Side-chain recognition between an antibody Fv and a bacterial inorganic diphosphatase

The starting design was an antibody Fv set against a loop-rich face of an inorganic diphosphatase from the Terrabacteria group. All structures and outcomes described here were computed, and none was confirmed by experiment.

Target sequence: MENYLGKRVNVIIDRPLGSNHPKYNLIYTLNYGYIPNTISGDGKEFDCYIIGEFEPLKKYEGYVVAIIKRENDVEDKLVVCREFNKYNKDQIKSLVEFQERFFKSQVVTMIK

Starting design: VH: QVQLQQSGAELVKPGASVKLSCKASGYTFTIYPTNWVRQRPEQGLEWIGWILVVMGQIQYNEKFKGKATLTTDTSSSTAYMQLSRLTSEDSAVYFCARESQDDGMDYWGQGTLVTVSA VL: DIVMTQSPATLSVTPGDRVSLSCRASQSLGRFLHWYQQKSHESPRLLIKYIKARESGIPSRFSGSGSGSDFTLSINSVEPEDVGVYYCQNDLVLPLTFGAGTKLELK

Predicted structure:
């Protein structure tokens, strides 16, 4: 997954900004989706957060700027935005807190 | 070694209640939803509801509201389902199943047979 | 509620056959479609999630495809151990719903 850091990707949004999760008591404060046809040849596509966008989207093209590494047996998530080096780890952590606060996770970036 | 161990078979009379248990091991019980699913004889699978401790959330299929009550004991990593006012239509195998945080019911208990007979 | 319609209800096969099991949802699910296998006297087992992602330990002869509201589970060379009932499941909205199942049996 770390080999995606810095790569340009296309994201399909399936949890638009402002939407309610249909199963959990959770409101998406950003766009959330997945990268189709990703390296995991078994058809498992990487999930990702879109940061720095302020309207609900259906699709998005941007750069992978971070990885959210969750502990235990939960899956890691990518973080995508339009600009490199605009957000530091603490800013990214704050933006994904709405969901990540329920897990033990770390933010991994290209820098530091 | 994710494992869900369910309580044993129940034979009960109409009008009674039964409380089924589902003991989780090999994972952090509080951060994964526990689903309950019914399978009546010669029928498919019906989702009853789920409970997720970390979010303080319980959800029911409307069909089972008033019939099923979901609870947990986090100190023993055990989920419970009470079935009330039982009728012959409630005779079934009842499964508990863990929901992956990446969706899908990835681990299931062995099922508990409930037989409601006069 | 989202209705999941599976066909055929029963599929009789010979080992080595290539088979396809159909699942149709009453509305578009996006990728929120999962497949389960239930063998006789066993609990259901998650096979494939998100249309095409095989779970760990699932043989590569199983594959999923489709989009929107039409989905297919394929087994490219059936083995005797594949006998059982296969269920598709809506995971887009509550209540979670399953199809009635396709029973795979040997001739």
């Amino acid at each position: 997954m770390e080999n995606y850091l810095g790569k340009r990707v296309n994201v399909i949004i399936d949890r638009p900004l402002g939407s309610n999760h249909p199963k959990y008591n959770l409101i998406y404060t950003l766009n959330y989706g997945y990268i189709p046809n990703t390296i995991s040849g078994d058809g498992k596509e990487f999930d990702c957060y879109i940061i720095g966008e302020f309207e609900p989207l259906k699709k998005y093209e941007g750069y992978v700027v971070a990885i959210i590494k969750r502990e235990n047996d939960v899956e890691d998530k990518l973080v995508v935005c339009r600009e490199f080096n605009k957000y530091n780890k603490d800013q990214i952590k704050s933006l994904v807190e709405f969901q990540e606060r329920f897990f033990k996770s770390q933010v991994v970036t290209m820098i530091k | 070694q994710v494992q869900l161990q369910q309580s044993g078979a129940e034979l009960v009379k109409p009008g009674a209640s039964v409380k089924l248990s589902c003991k989780a091991s090999g994972y952090t019980f509080t951060i994964y939803p526990t689903n309950w699913v019914r399978q009546r004889p010669e029928q498919g699978l019906e989702w009853i509801g789920w409970i997720l401790v970390v979010m303080g959330q319980i959800q029911y299929n409307e069909k089972f509201k008033g019939k099923a009550t979901l609870t947990t004991d986090t100190s023993s990593s055990t989920a419970y389902m009470q079935l009330s006012r039982l009728t012959s239509e409630d005779s079934a195998v009842y499964f508990c199943a863990r929901e992956s945080q990446d969706d899908g019911m990835d681990y299931w208990g062995q099922g508990t047979l409930v037989t409601v007979s006069a | 509620d989202i209705v999941m319609t599976q066909s055929p209800a029963t599929l009789s096969v010979t080992p080595g056959d290539r088979v396809s099991l159909s699942c149709r949802a009453s509305q578009s699910l996006g990728r929120f479609l999962h497949w389960y296998q239930q063998k006789s006297h066993e609990s259901p087992r998650l096979l494939i999630k998100y249309i095409k992602a095989r779970e760990s330990g699932i043989p590569s002869r199983f594959s999923g495809s489709g989009s929107g509201s039409d989905f297919t589970l394929s087994i490219n060379s059936v083995e005797p151990e594949d006998v059982g009932v296969y269920y598709c499941q809506n995971d887009l909205v509550l209540p979670l719903t399953f199809g009635a199942g396709t029973k795979l049996e040997l001739k």

Numbering runs sequentially along each chain. Antibody residues are marked heavy or light, and unmarked residues belong to the target.

In the starting model, target K23 formed salt bridges with heavy E99, heavy D103 and light D91. Heavy W50, L52 and M55 gathered around the neighbouring Y24, while heavy V54 rested on F102. Elsewhere, light R31 paired with D14 and D47, and heavy D102 with K44 and K77. This design was the first incumbent, the best so far, from which each candidate was made and against which it was judged.

The first candidate combined heavy M55Y, light R31Y and light A53R, and was predicted to confer greatly diminished binding. It could not be placed reliably on the target. Heavy M55 had lain against Y24 and F102, and light A53 against K44, where arginine might meet repulsion. Tyrosine also lacks the charge that light R31 had offered D14 and D47. Any of these changes could have contributed.

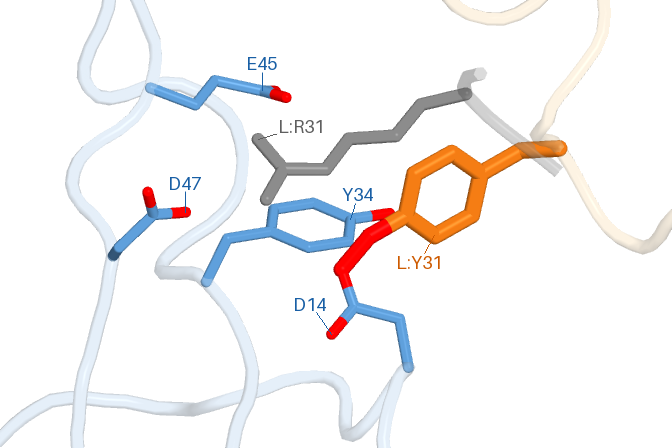
Light R31Y with target D14, Y34, E45 and D47, showing the old side chain in gray, the new one in orange and the target residues in blue. The close-ups each come from a single predicted structure, whose polar contacts are dashed; the discussion ignores those that don't recur across predictions.

Light L92D left predicted binding about unchanged. The leucine had only grazed R15 and P22, and the aspartate grazed P22 without pairing with R15. Light A53 also lost its contact with K44. Position 92 of the light chain seemed peripheral enough to accept a charge, and the incumbent stayed.

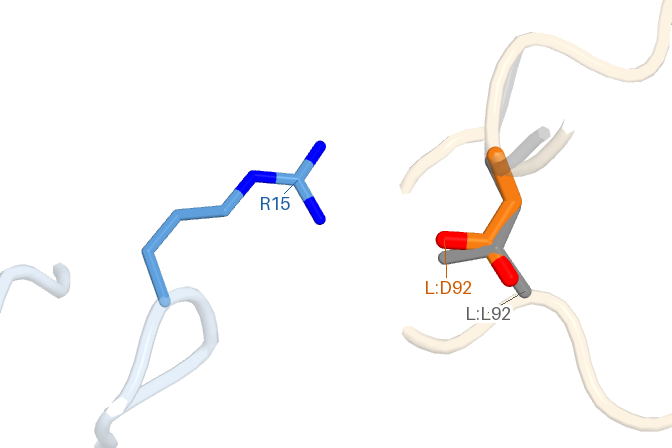
Light L92D beside target R15.

The variant carrying heavy V54M, light R54K and light D91L was predicted to be less able to bind, and its placement was uncertain. Heavy V54 had contacted F102, whereas light R54 had merely brushed D42. Leucine could not replace the salt bridge from light D91 to K23, a plausible cause that was not tested alone.

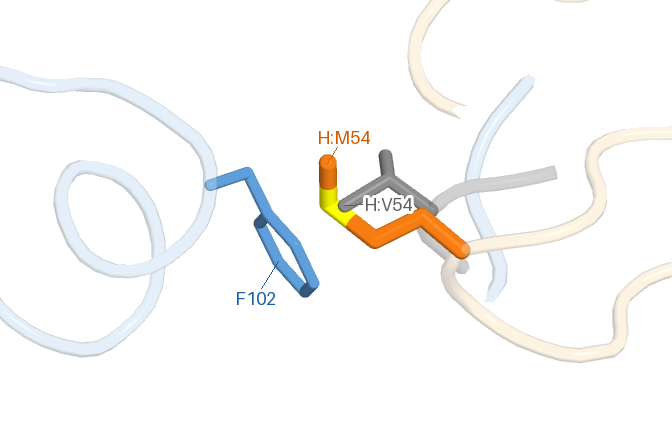
Heavy V54M beside target F102.

Light L96Y seemed to diminish predicted affinity. The tyrosine pressed against K23, which the leucine had scarcely reached, but heavy Q57 lost its contact with Y24 and its hydrogen bond to the N25 backbone. The larger ring may have shifted the fit around this loop, costing more than it added.

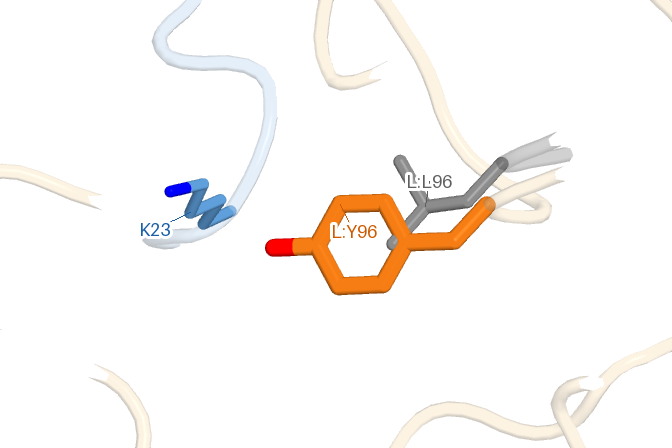
Light L96Y beside target K23.

The binder was next changed by heavy Q101G, light Y50E and light A53V, and the modelled result was impaired binding. Light E50 gained a salt bridge to K44, light V53 reached G43 as well as K44, and the backbone of heavy G101 hydrogen-bonded to K23 and Y24. However, the glutamine's packing on V74 and F103 disappeared, and K23 exchanged heavy D103 for heavy D102 as a partner. The new polar contacts may not have repaid the lost packing.

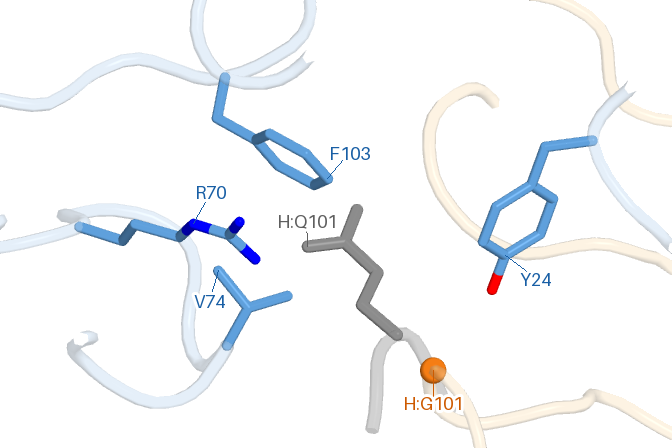
Heavy Q101G with target Y24, R70, V74 and F103.

Judged against the incumbent, heavy D102V conferred diminished binding in the prediction, with no dependable binding geometry. The aspartate had bridged to K44 and K77, although it also lay near the acidic D47 and E75. As the only mutation, it suggested that this mixed, charged pocket suited a carboxylate better than a branched hydrocarbon.

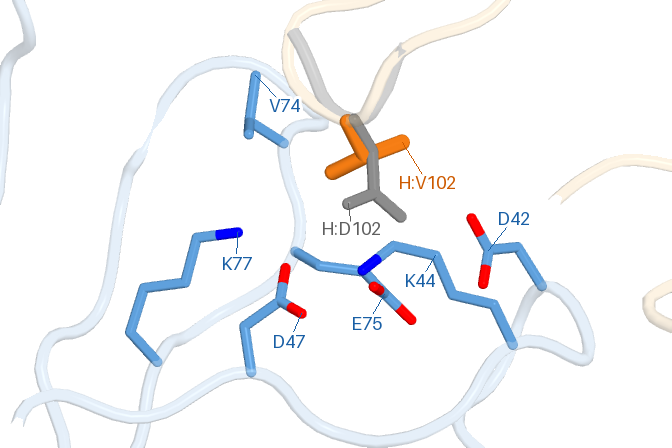
Heavy D102V among target D42, K44, D47, V74, E75 and K77.

Together, heavy E99G, heavy D102S and light R31V greatly weakened predicted binding. The model again found no settled arrangement. The mutations removed the charges that had engaged K23, K44 and K77, and D14 and D47, respectively. Ion pairs probably helped to orient the Fv, though their separate shares could not be resolved.

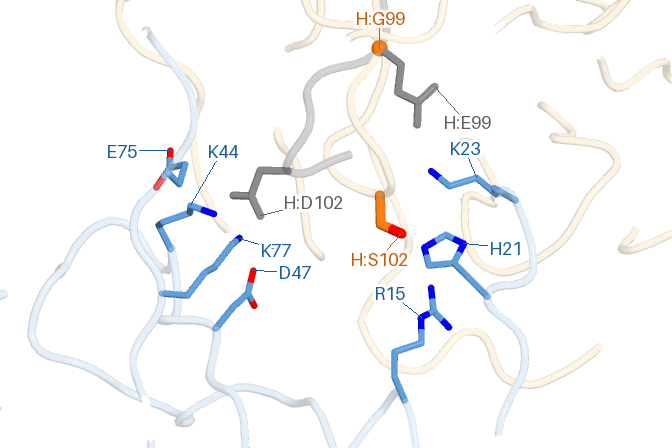
Heavy D102S and E99G, laid onto the earlier design's pose, with target R15, H21, K23, K44, D47, E75 and K77.

The heavy S100L variant was predicted to be far better able to bind. Serine had made no lasting contact, whereas leucine settled against V74 and F103, plausibly shielding these nonpolar side chains from water. The surroundings adjusted too. Heavy I31 reached F103, the heavy Q101 backbone hydrogen-bonded to K23 and Y24, and heavy D102 left the like charges of D47 and E75 while giving up K77. This candidate became the incumbent.

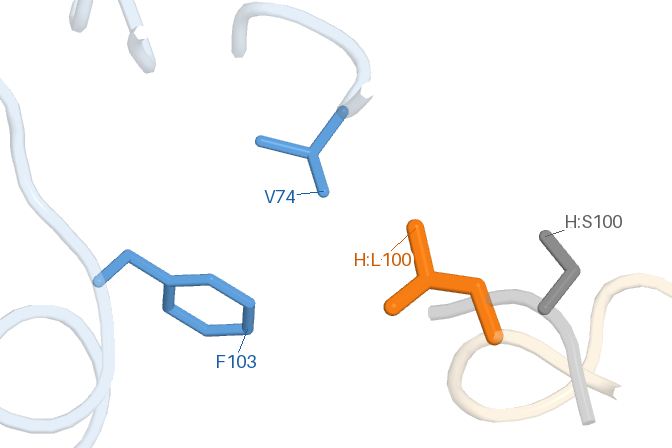
Heavy S100L with target V74 and F103.

Heavy P33A, light L92N and light V93S together seemed to enhance predicted affinity. The contacts did not explain the gain. Heavy A33 lost the proline's contact with Y24, light S93 only brushed P22 where valine had rested on it, and light N92 stayed as marginal as the leucine. All three mutations were carried into the new incumbent.

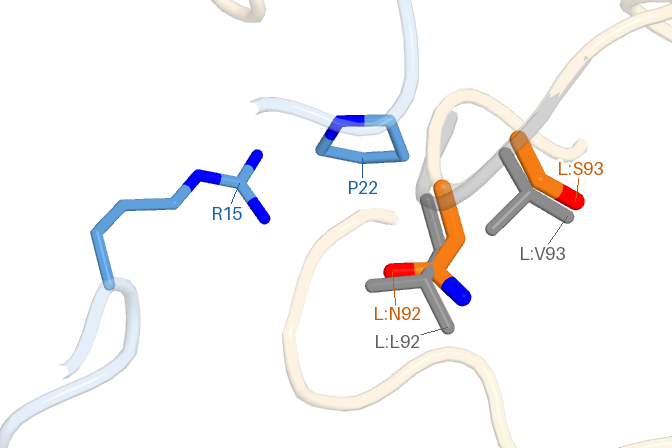
Light V93S and L92N near target R15 and P22.

The binder was then changed by heavy L100M, light F32P and light A53I, and what followed was a predicted impairment. Methionine kept the contact with V74, and isoleucine added G43 to K44. Proline, however, abandoned the phenylalanine's packing on D14 and R15. The incumbent's hydrogen bonds from heavy Q101 to R70 and Q99 also vanished, as did its salt bridge from heavy D102 to R15. Loss of the light-chain ring was a plausible, unisolated cause.

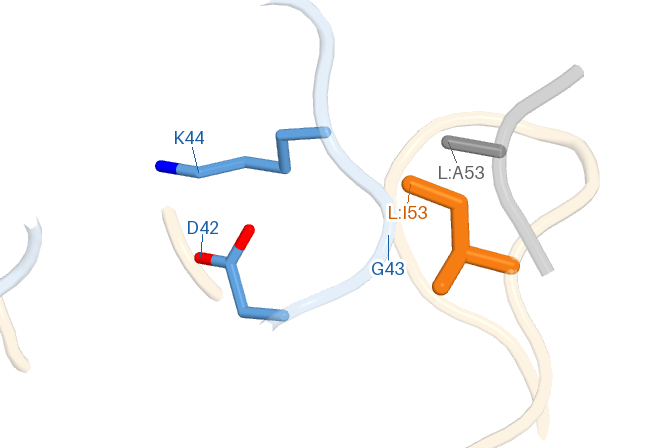
Light A53I with target D42, G43 and K44.

Relative to the incumbent, heavy Q101F, light A53F and light P95Y conferred improved binding in the model. Heavy F101 surrendered the hydrogen bonds to R70 and Q99 but kept those of its backbone, and its ring lay against Y24 as well as F103. Light F53 spread over I39, G43, K44 and E45, where alanine had met only K44. Light Y95, like the proline, made no persistent contact. Elsewhere, light N92 hydrogen-bonded to R15 and heavy Q57 to the K23 backbone, while light K49 lost a salt bridge to D42. Broader aromatic packing probably helped, though neither phenylalanine could be credited alone. This candidate took over as incumbent.

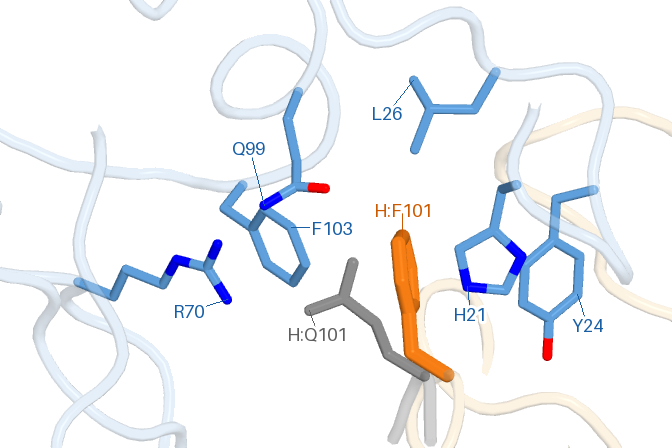
Heavy Q101F among target H21, Y24, L26, R70, Q99 and F103.

Light F32Y left computed binding essentially unchanged. The ring still lay on D14 and R15, and its hydroxyl added a hydrogen bond to D14. Such a bond may do little more than replace one with water. The incumbent was retained.

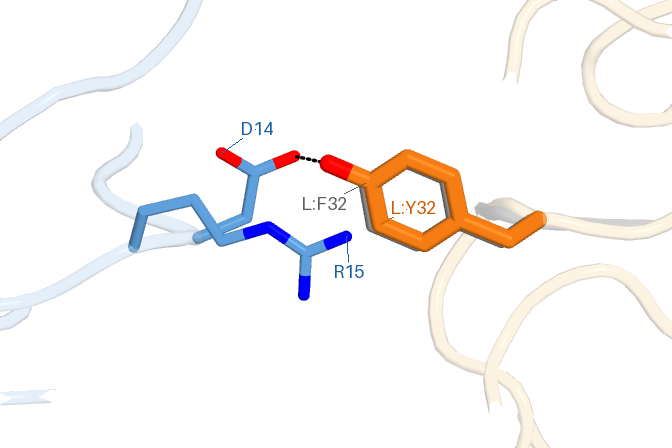
Light F32Y with target D14 and R15.

The variant with heavy L52I, light N92S and light L94F was expected to be far less able to bind. Isoleucine preserved the contact with Y24, but serine lost the hydrogen bond to R15. Light F94 pressed on P22 and K23, which leucine had only skimmed, and hydrogen bonds from heavy Q57 to the K23 backbone and from the heavy F101 backbone to Y24 disappeared. As with light L96Y, bulk beside K23 may have disturbed the loop's fit.

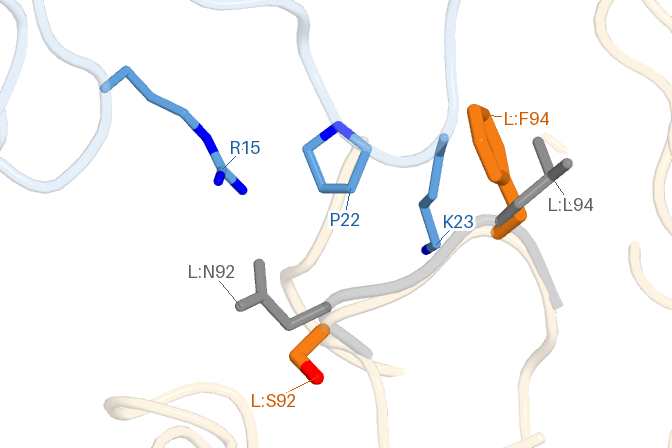
Light L94F and N92S with target R15, P22 and K23.

Heavy D102E, light N92Y and light S93D seemed to diminish predicted affinity sharply. The glutamate kept the aspartate's bonds to R15 and H21, and light D93 remained peripheral. Light Y92 lost the hydrogen bond to R15, light F32 came away from D14 and R15, and light F53 left I39. The longer side chains may have displaced the light chain, but no single mutation could be blamed.

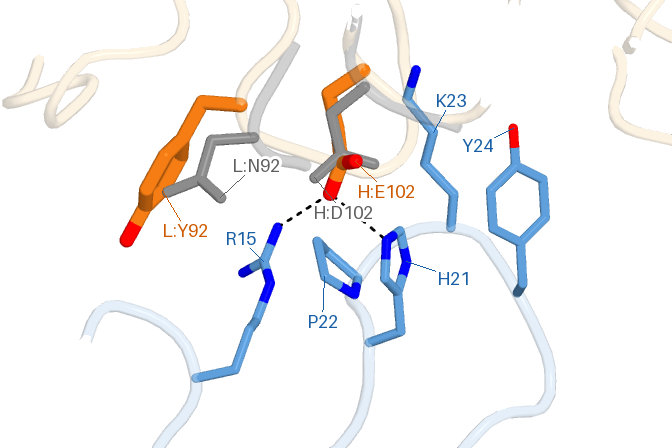
Heavy D102E and light N92Y with target R15, H21, P22, K23 and Y24.

The binder was changed by heavy Q57N, light F53H and light L96Q, with impaired binding as the computed result. The shorter asparagine lost the glutamine's hydrogen bonds to the K23 and N25 backbone and its packing on Y24. Histidine hydrogen-bonded to E45 and the G43 backbone but no longer covered I39, while light Q96 still lay against K23. Added heavy-chain contacts with V74 and F103 apparently did not compensate.

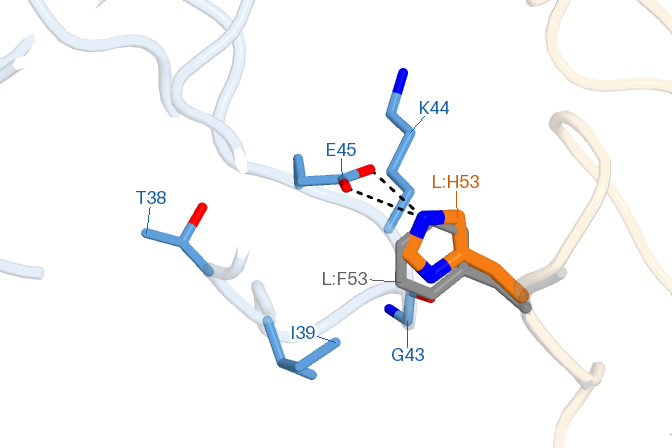
Light F53H with target T38, I39, G43, K44 and E45.

The best design overall was therefore the eleventh candidate, predicted to bind far better than the start and modelled with a confident interface. It carried heavy P33A, S100L and Q101F, and light A53F, L92N, V93S and P95Y.

Final design: VH: QVQLQQSGAELVKPGASVKLSCKASGYTFTIYATNWVRQRPEQGLEWIGWILVVMGQIQYNEKFKGKATLTTDTSSSTAYMQLSRLTSEDSAVYFCARELFDDGMDYWGQGTLVTVSA VL: DIVMTQSPATLSVTPGDRVSLSCRASQSLGRFLHWYQQKSHESPRLLIKYIKFRESGIPSRFSGSGSGSDFTLSINSVEPEDVGVYYCQNDNSLYLTFGAGTKLELK

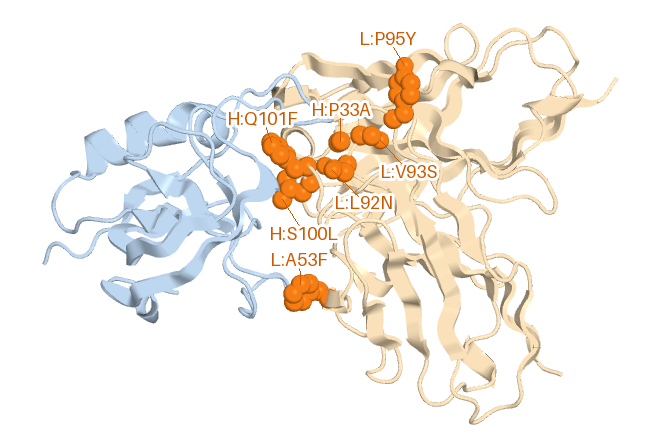
The whole final complex, with the target in pale blue, the binder in pale orange and the side chains that differ from the start as orange spheres.

The predictions favored nonpolar and aromatic side chains over target Y24, V74, F102 and F103. Leucine at heavy 100 was the clearest single gain, and it worked alongside heavy I31, W50, L52, V54, M55 and F101. The favored design also held K23 with the carboxylates of heavy E99 and light D91, reached the loop backbone with glutamine at heavy 57, and met R15 and H21 with aspartate at heavy 102. On the light chain, it set arginine at 31 against D14 and D47, phenylalanine at 32 on D14 and R15 (where tyrosine served about equally), phenylalanine at 53 across I39 and G43 to E45, and asparagine at 92 beside R15.

The predictions disfavored valine at heavy 102 and tyrosine at light 96. With less certainty, because the mutations came in groups, they also disfavored removing the other paired charges, shortening heavy 57, losing the ring at light 32 or enlarging light 94. New hydrogen bonds and salt bridges did not reliably help, and the favored designs extended their packing while preserving the fit around K23 and Y24.